# Designing a nanobody against RepB, change by change

How does a small protein hold on to a surface that mixes hydrophobic side chains with charges of both signs? It has to cover the nonpolar groups without crowding them, and leave the charged ones a partner or access to water. That is the problem posed by this site on RepB, a bacterial plasmid replication protein.

Target sequence: MRLKMLKELFSAGVLRGATVIPSGNDQSAWKLMVHKLSGESVAVTVAAKPEDKIYIRLNAALMDAHRLGFRDVAVQLPEEFEREDSQRTGPLR

Starting nanobody: QVQLQESGGGLVQAGGSLRLSCAVSGITVSGNDMYWYRQAPGKQRELVAIILTDGFTGYADSAKGRFTISRDNTKNTVYLQMDNLKPEDTAVYYCNANSGGRSYWGQGTQVTVSS

Computed backbone of the complex, before any changes:
Amino acid sequence: MRLKMLKELFSAGVLRGATVIPSGNDQSAWKLMVHKLSGESVAVTVAAKPEDKIYIRLNAALMDAHRLGFRDVAVQLPEEFEREDSQRTGPLR
Amino acid sequence: QVQLQESGGGLVQAGGSLRLSCAVSGITVSGNDMYWYRQAPGKQRELVAIILTDGFTGYADSAKGRFTISRDNTKNTVYLQMDNLKPEDTAVYYCNANSGGRSYWGQGTQVTVSS
Repeated sequence: MRLKMLKELFSAGVLRGATVIPSGNDQSAWKLMVHKLSGESVAVTVAAKPEDKIYIRLNAALMDAHRLGFRDVAVQLPEEFEREDSQRTGPLR
Repeated sequence: QVQLQESGGGLVQAGGSLRLSCAVSGITVSGNDMYWYRQAPGKQRELVAIILTDGFTGYADSAKGRFTISRDNTKNTVYLQMDNLKPEDTAVYYCNANSGGRSYWGQGTQVTVSS
């Protein structure tokens, strides 16, 4: 669903929350999911296309959630997750 | 084949009330989120009200407290009760549904509110 429509739904009071989820096994790409009061969830899409909007940076997905009107956003972290400025030795903890 | 047909528009004085109907065929009003939109001359089409599949309702700020969306599942019909109408409510009102990745629209019904 497009951001413009989701912003209208937010203002209409039918959205419960938003969750940023990984698009793959790592932090390389993200999706923004929006939750309706009915229990249905929809992905933010690229404009007039049915394709899910893919965010390369977590902050980009959070900025779109903020633009929609959300102030509390859940983030589902991938199994492999490290700081963007970390060394090559991954986050094997 | 999905069809939506709005009715109940007309001329009304400010402060008056009007009830719009949307007769639906080809899909169920209970199985789909149902929307009312409006478009005033020279403006973009805007959301007015929504009823979700489970019966939760939502409204644009301009409609809150004055407009009520409802449905009758046995008649497969969606309603918009409009109370305390203002000249700013003058628009063509459209019924909308999104089902199976498609967006369905009625032809619209004109509402004109005189001051």

Nothing here was measured in a lab: all structures and outcomes are computer predictions. Residues are numbered sequentially along each chain, without an antibody numbering scheme.

The site joins a helical stretch, including the target's M5, E8, L9 and A12, to loops bearing V14, L37 and S38, with K36 and E40 on nearby strands. The nanobody meets it through its CDR1 and CDR2 loops and part of its framework. Each candidate makes one change to the best design so far and is compared with that design.

## I50H

The binder's I50, in CDR2, packs against the target's V14. With histidine there, the candidate ranks far worse, and no reliable binding pose emerges. A flat, polar ring is probably a poor substitute for a branched hydrocarbon beside valine.

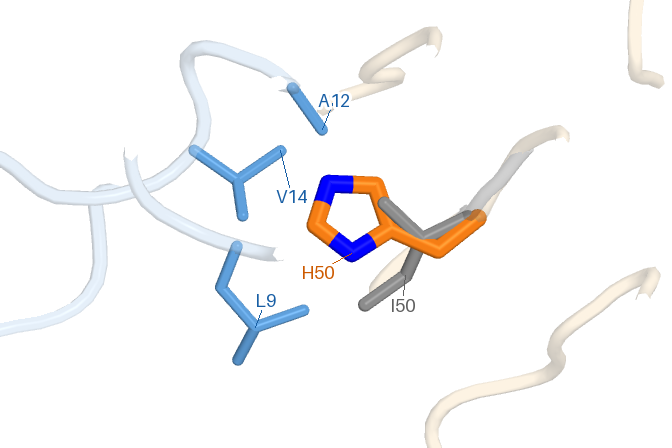
I50H laid onto the earlier design's pose near L9, A12 and V14, with the old side chain gray, the new one orange and target residues blue. Throughout, dashed lines are the polar contacts of just the one model drawn; the description keeps to bonds found in a majority of the models.

## G58S

G58, also in CDR2, only grazes the target's A12 and V14. Serine is predicted to weaken binding greatly, leaving the complex's arrangement uncertain. Glycine may matter because it has no side chain, allowing a close approach or an unusual backbone shape.

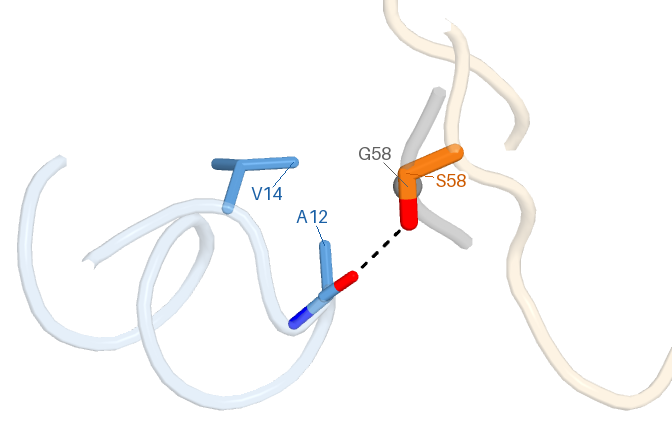
G58S beside the target's A12 and V14.

## L52Y

The binder's L52 nestles against the target's V14, L37 and S38. A tyrosine version is predicted to bind far worse. Its pose is not dependable, but the long, rigid ring plausibly overfills a space that accommodates leucine.

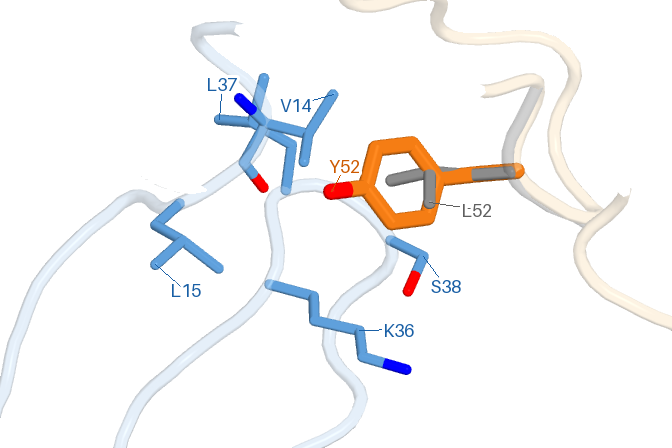
L52Y laid onto the earlier design's pose, with the target's V14, L15, K36, L37 and S38.

## I50Y

Next, tyrosine replaces I50, the binder residue resting on the target's V14. The ranking falls sharply, and the pose is again unresolved. Like histidine, tyrosine may simply be the wrong shape here.

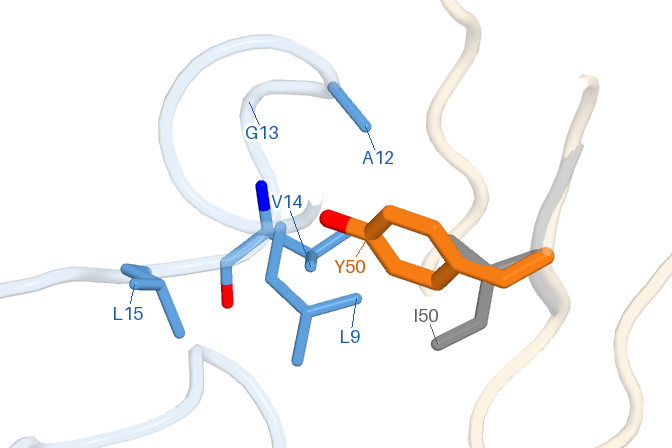
I50Y laid onto the earlier design's pose, near the target's L9 and A12 through L15.

## Y59T

Y59 in CDR2 forms a backbone-to-backbone hydrogen bond with the target's A12. Changing it to threonine leaves the ranking essentially unchanged, so tyrosine stays. T59 merely brushes the target's S11 and A12, which suggests that the hydrogen bond contributes little in this design.

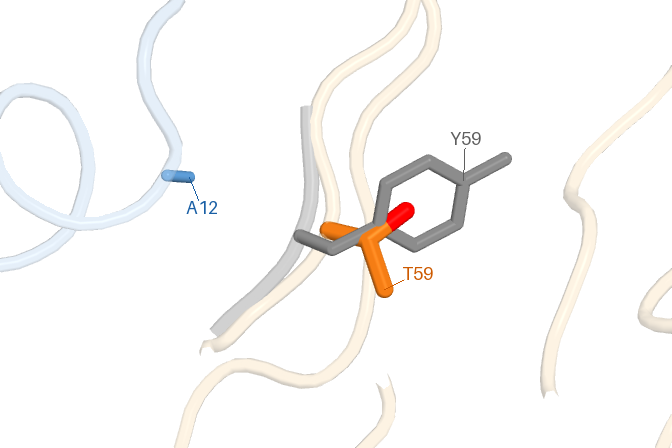
Y59T beside the target's A12.

## T53P

The binder's T53, in CDR2, lightly touches the target's S38. Proline is predicted to weaken binding. P53 has no consistent target contact, although the binder's D33 gains packing against the target's K36. Proline restricts the backbone and removes its amide hydrogen, which may disturb the loop between the contacting residues L52 and D54.

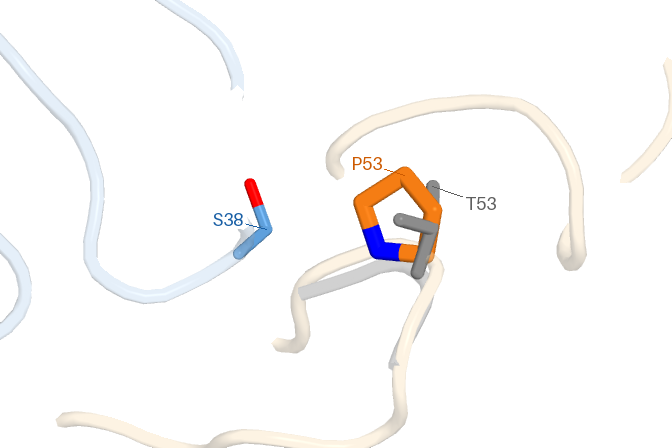
T53P beside the target's S38.

## L52F

Phenylalanine now takes the place of L52, which contacts the target's V14, L37 and S38. This candidate ranks far worse and has no trustworthy pose. Since it lacks tyrosine's hydroxyl, the aromatic ring itself is the likely difficulty.

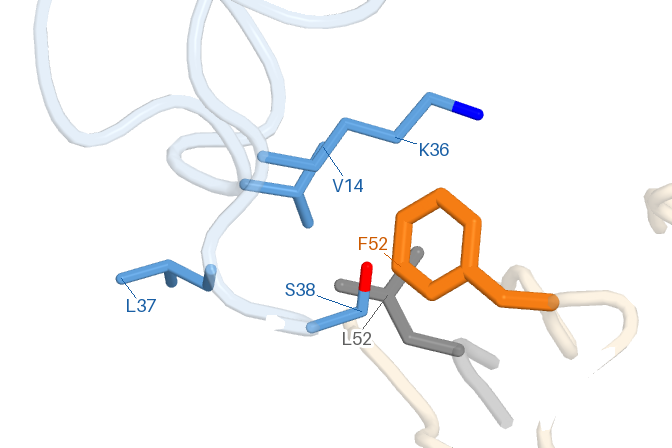
L52F among the target's V14, K36, L37 and S38.

## N98Y

N98, in CDR3, makes only glancing contact with the target's M5. Tyrosine is predicted to strengthen binding, and this candidate becomes the best design so far.

Y98 packs against the target's M1 and M5 and hydrogen-bonds to the M1 backbone. Elsewhere, the binder's I50 gains contact with the target's L9, while Y59 loses its hydrogen bond to the target's A12. Tyrosine probably helps by offering both a broad face for flexible methionines and a hydrogen-bonding group with longer reach than asparagine's.

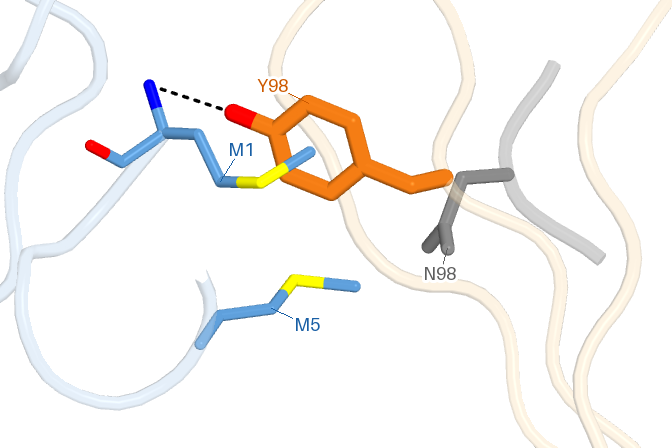
N98Y with the target's M1 and M5.

## T57N

With Y98 carried forward, asparagine replaces T57, a CDR2 residue that skims the target's V14. The result ranks worse. N57 skims V14 too, so the contacts do not explain the drop.

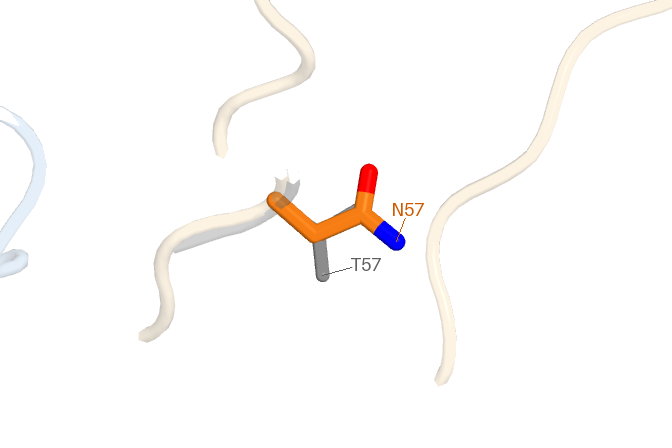
T57N, with no target residue close enough to be drawn.

## G58A

Alanine adds just a methyl group to the binder's G58, which lies lightly against the target's A12 and V14. Predicted binding is far worse, with no well-defined pose. Alanine is nonpolar, so serine's hydroxyl is unlikely to have been the whole problem.

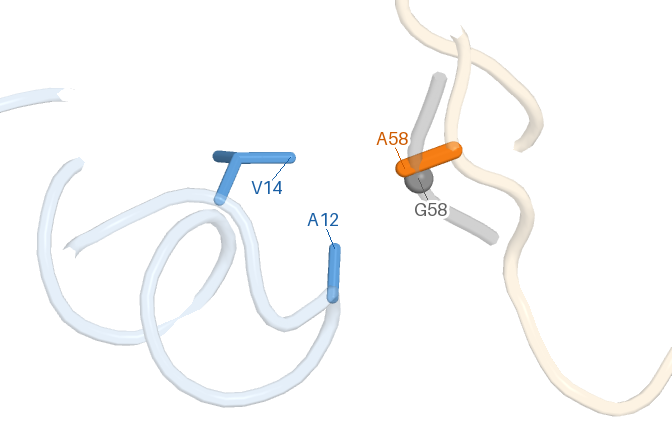
G58A beside the target's A12 and V14.

## I50L

The binder's I50, now packed against the target's L9 and V14, becomes its isomer leucine. The change is predicted to weaken binding severely, and the nanobody cannot be placed with confidence. Size and hydrophobicity hardly differ, which points to shape: isoleucine branches one carbon closer to the backbone.

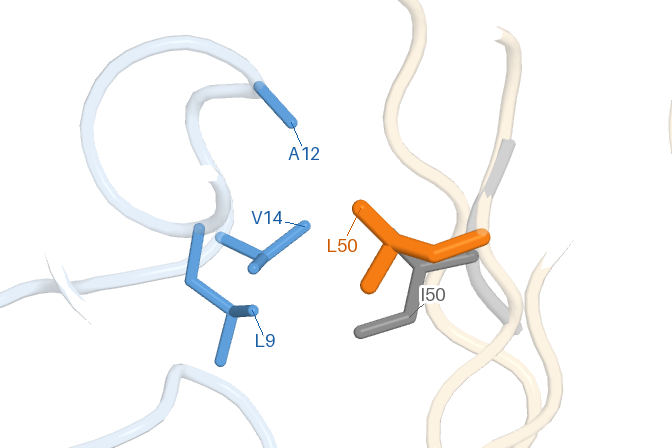
I50L near the target's L9, A12 and V14.

## D33S

D33 in CDR1 forms a salt bridge with the target's K36, while also lying near the target's like-charged E40. The serine candidate ranks far worse and yields no convincing pose. Removing the charge gives up an attraction and a repulsion together, and the attraction apparently matters more.

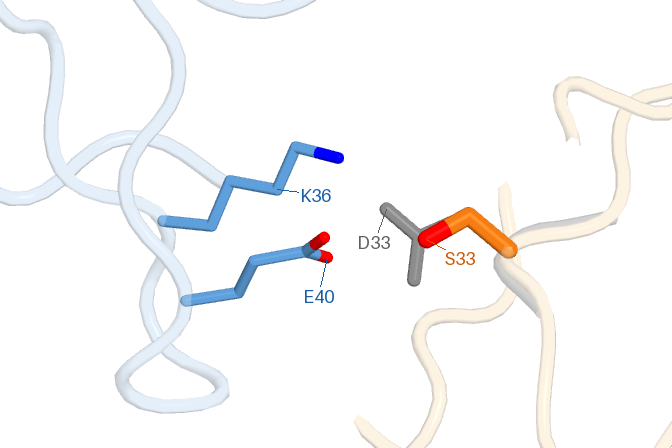
D33S laid onto the earlier design's pose, with the target's K36 and E40.

## Y59T in the Y98 design

The binder's Y59 now only brushes the target's S11 and A12. This time, threonine is predicted to bind worse. T59 keeps just a faint contact with A12, too small a difference to explain the result well. A change that is neutral in one design need not be neutral in the next.

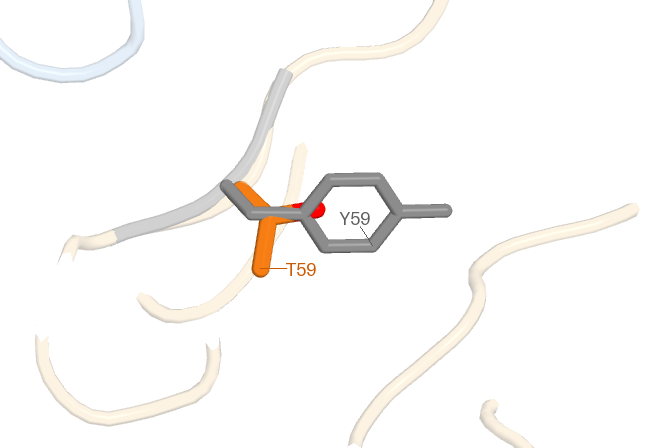
Y59T, with no target residue near enough to be shown.

## Y35N

Y35, in CDR1, packs against the target's M5 and L9. Asparagine ranks about the same and is not adopted. N35 scarcely reaches M5, but the binder's Y59 regains its backbone hydrogen bond to the target's A12. The two effects may offset each other, or the ring's packing may count for little.

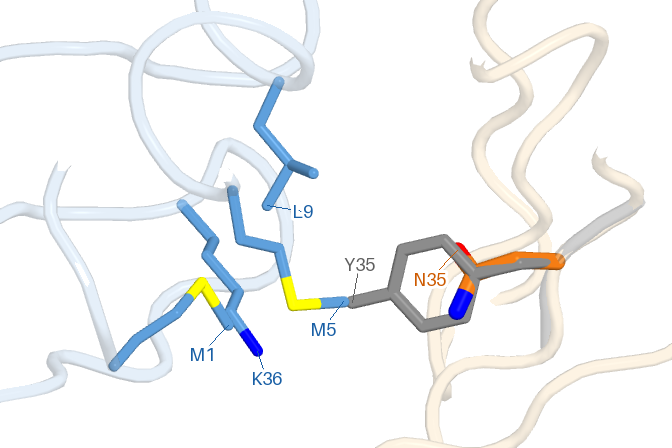
Y35N with the target's M1, M5, L9 and K36.

## G58Y

Tyrosine puts a large ring at the binder's G58, next to the target's A12 and V14. The ranking drops steeply, and no pose is reliable. If serine and alanine already crowd this spot or strain the backbone, a ring would offer no relief.

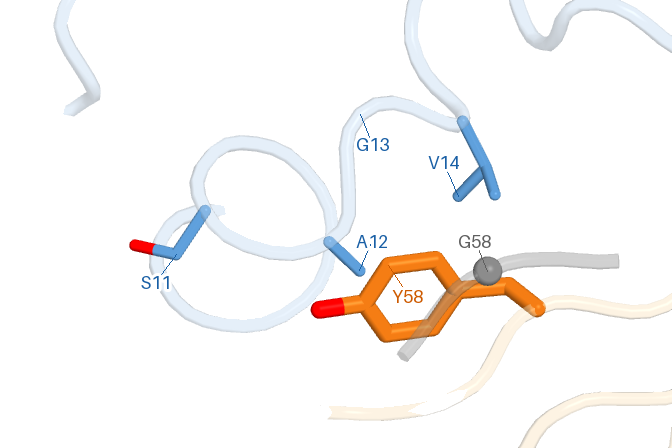
G58Y alongside the target's S11, A12, G13 and V14.

## G58L

Leucine is the next replacement for G58 and its slight contact with the target's A12 and V14. It too is predicted to bind far worse, in an uncertain orientation. Small and large, polar and nonpolar side chains all fare alike, suggesting a need for glycine itself.

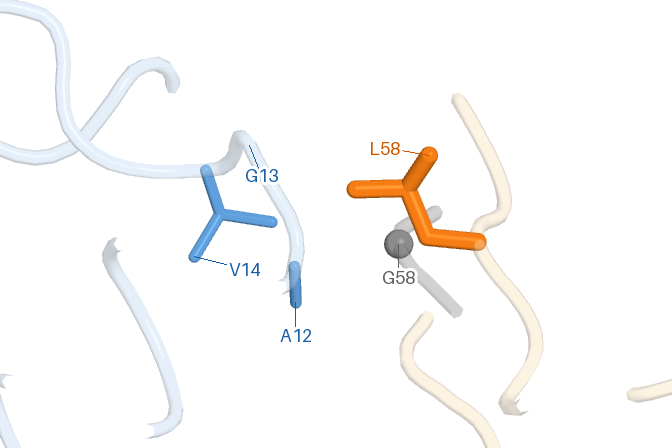
G58L near the target's A12, G13 and V14.

## N96F

N96, at the base of CDR3, only just reaches the target's M5. The phenylalanine candidate ranks better and is now the best design so far, carrying both F96 and Y98.

F96 packs against M5. The likely benefit comes from exchanging a polar amide for a nonpolar ring, which can shield the methionine from water and interact favorably with its sulfur.

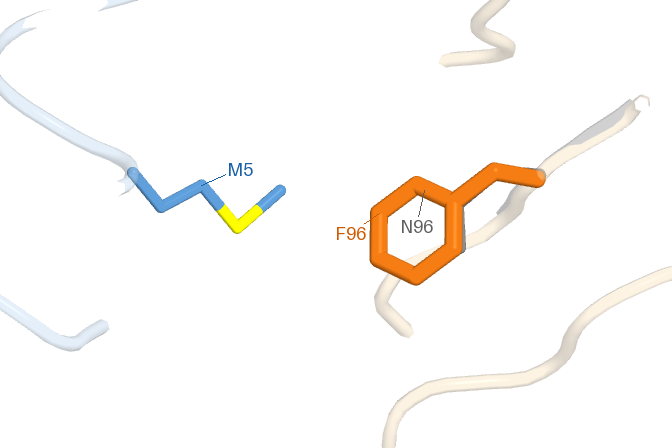
N96F beside the target's M5.

## L52F in the F96 and Y98 design

L52 still sits against the target's V14, L37 and S38 when phenylalanine is tried again. The change is predicted to weaken binding drastically, once more without a credible pose. The CDR3 changes apparently do nothing to make room for a ring here.

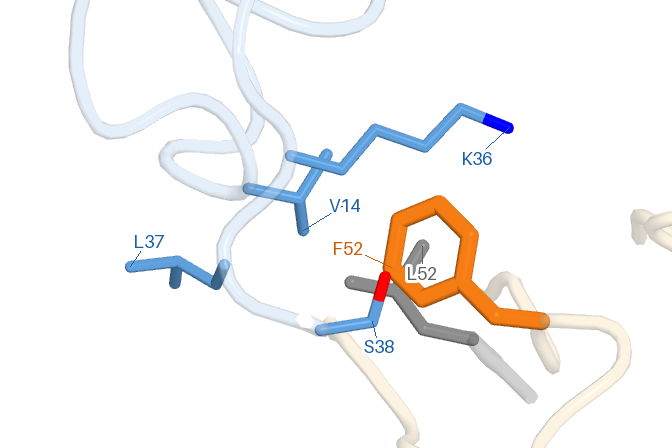
L52F with the target's V14, K36, L37 and S38.

## S103E

S103, in CDR3, has no lasting contact with the target. With glutamate, the nanobody is predicted to bind better, so this change is kept.

E103 forms a salt bridge with the target's R2 and packs against its M5. Glutamate plausibly suits both neighbors, with methylene groups for the methionine and a charged tip for the arginine.

Other contacts shift too, so the salt bridge may not be the only cause. The binder's Y35 and Y98 both stop packing on M5; Y35 gains a hydrogen bond to the target's K36, and Y98 reaches the target's V42. At the target's E8, the binder's L47 gains a backbone hydrogen bond and Y37 loses its packing.

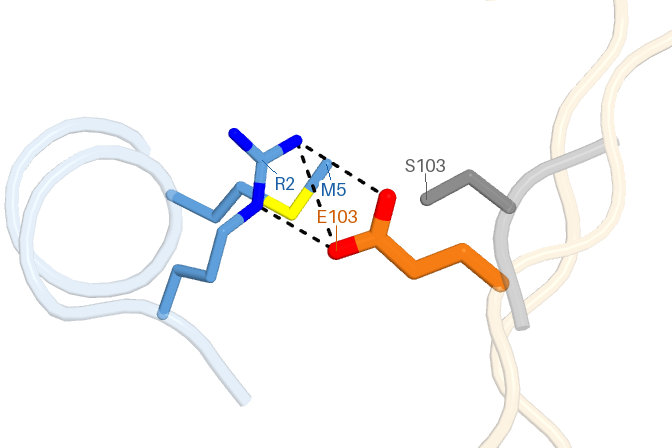
S103E with the target's R2 and M5.

## The resulting design

The best design overall combines N96F, N98Y and S103E, all in CDR3. It ranks far better than the starting nanobody, and its interface is predicted with confidence.

Final sequence: QVQLQESGGGLVQAGGSLRLSCAVSGITVSGNDMYWYRQAPGKQRELVAIILTDGFTGYADSAKGRFTISRDNTKNTVYLQMDNLKPEDTAVYYCFAYSGGREYWGQGTQVTVSS

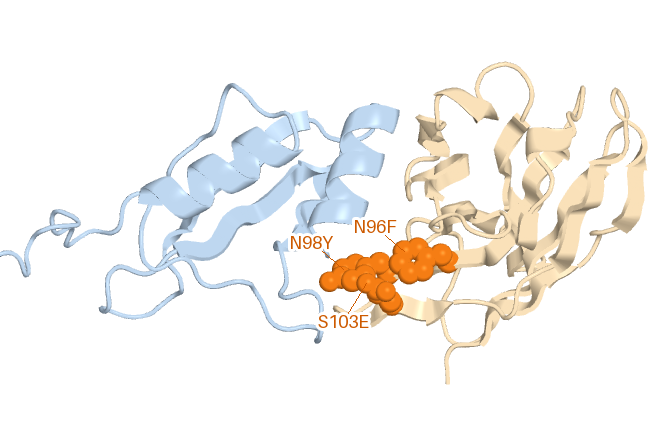
The whole final complex, with the target pale blue, the binder pale orange and the side chains changed by N96F, N98Y and S103E as orange spheres.

## What this target wants from a binder

Around the target's L9, V14, L37 and S38, the predictions favor a close aliphatic fit: isoleucine at binder position 50, leucine at 52 and glycine at 58. The binder's F56 and D54 also pack in this region, although neither is varied.

Near the target's N-terminus, they favor larger side chains with nonpolar surface. The binder's F96 covers M5, alongside E103 and the framework's W105, while Y98 packs on M1 and V42 and hydrogen-bonds to the M1 backbone. Acidic residues are favored opposite the target's positive charges, with D33 facing K36 and E103 facing R2. The framework's Y37 and L47 hold the target's E8, but their importance is untested.

The predictions argue against rings at binder positions 50 and 52, even leucine at 50, any side chain at 58, and losing the charge at 33. Proline at 53, asparagine at 57 and, once Y98 is present, threonine at 59 carry smaller costs. Position 35 tolerates asparagine, at least before the changes at 96 and 103. Overall, the predictions favor preserving the fit of CDR2 and the charge on D33, while extending CDR3 side chains toward the target's M1, R2 and M5.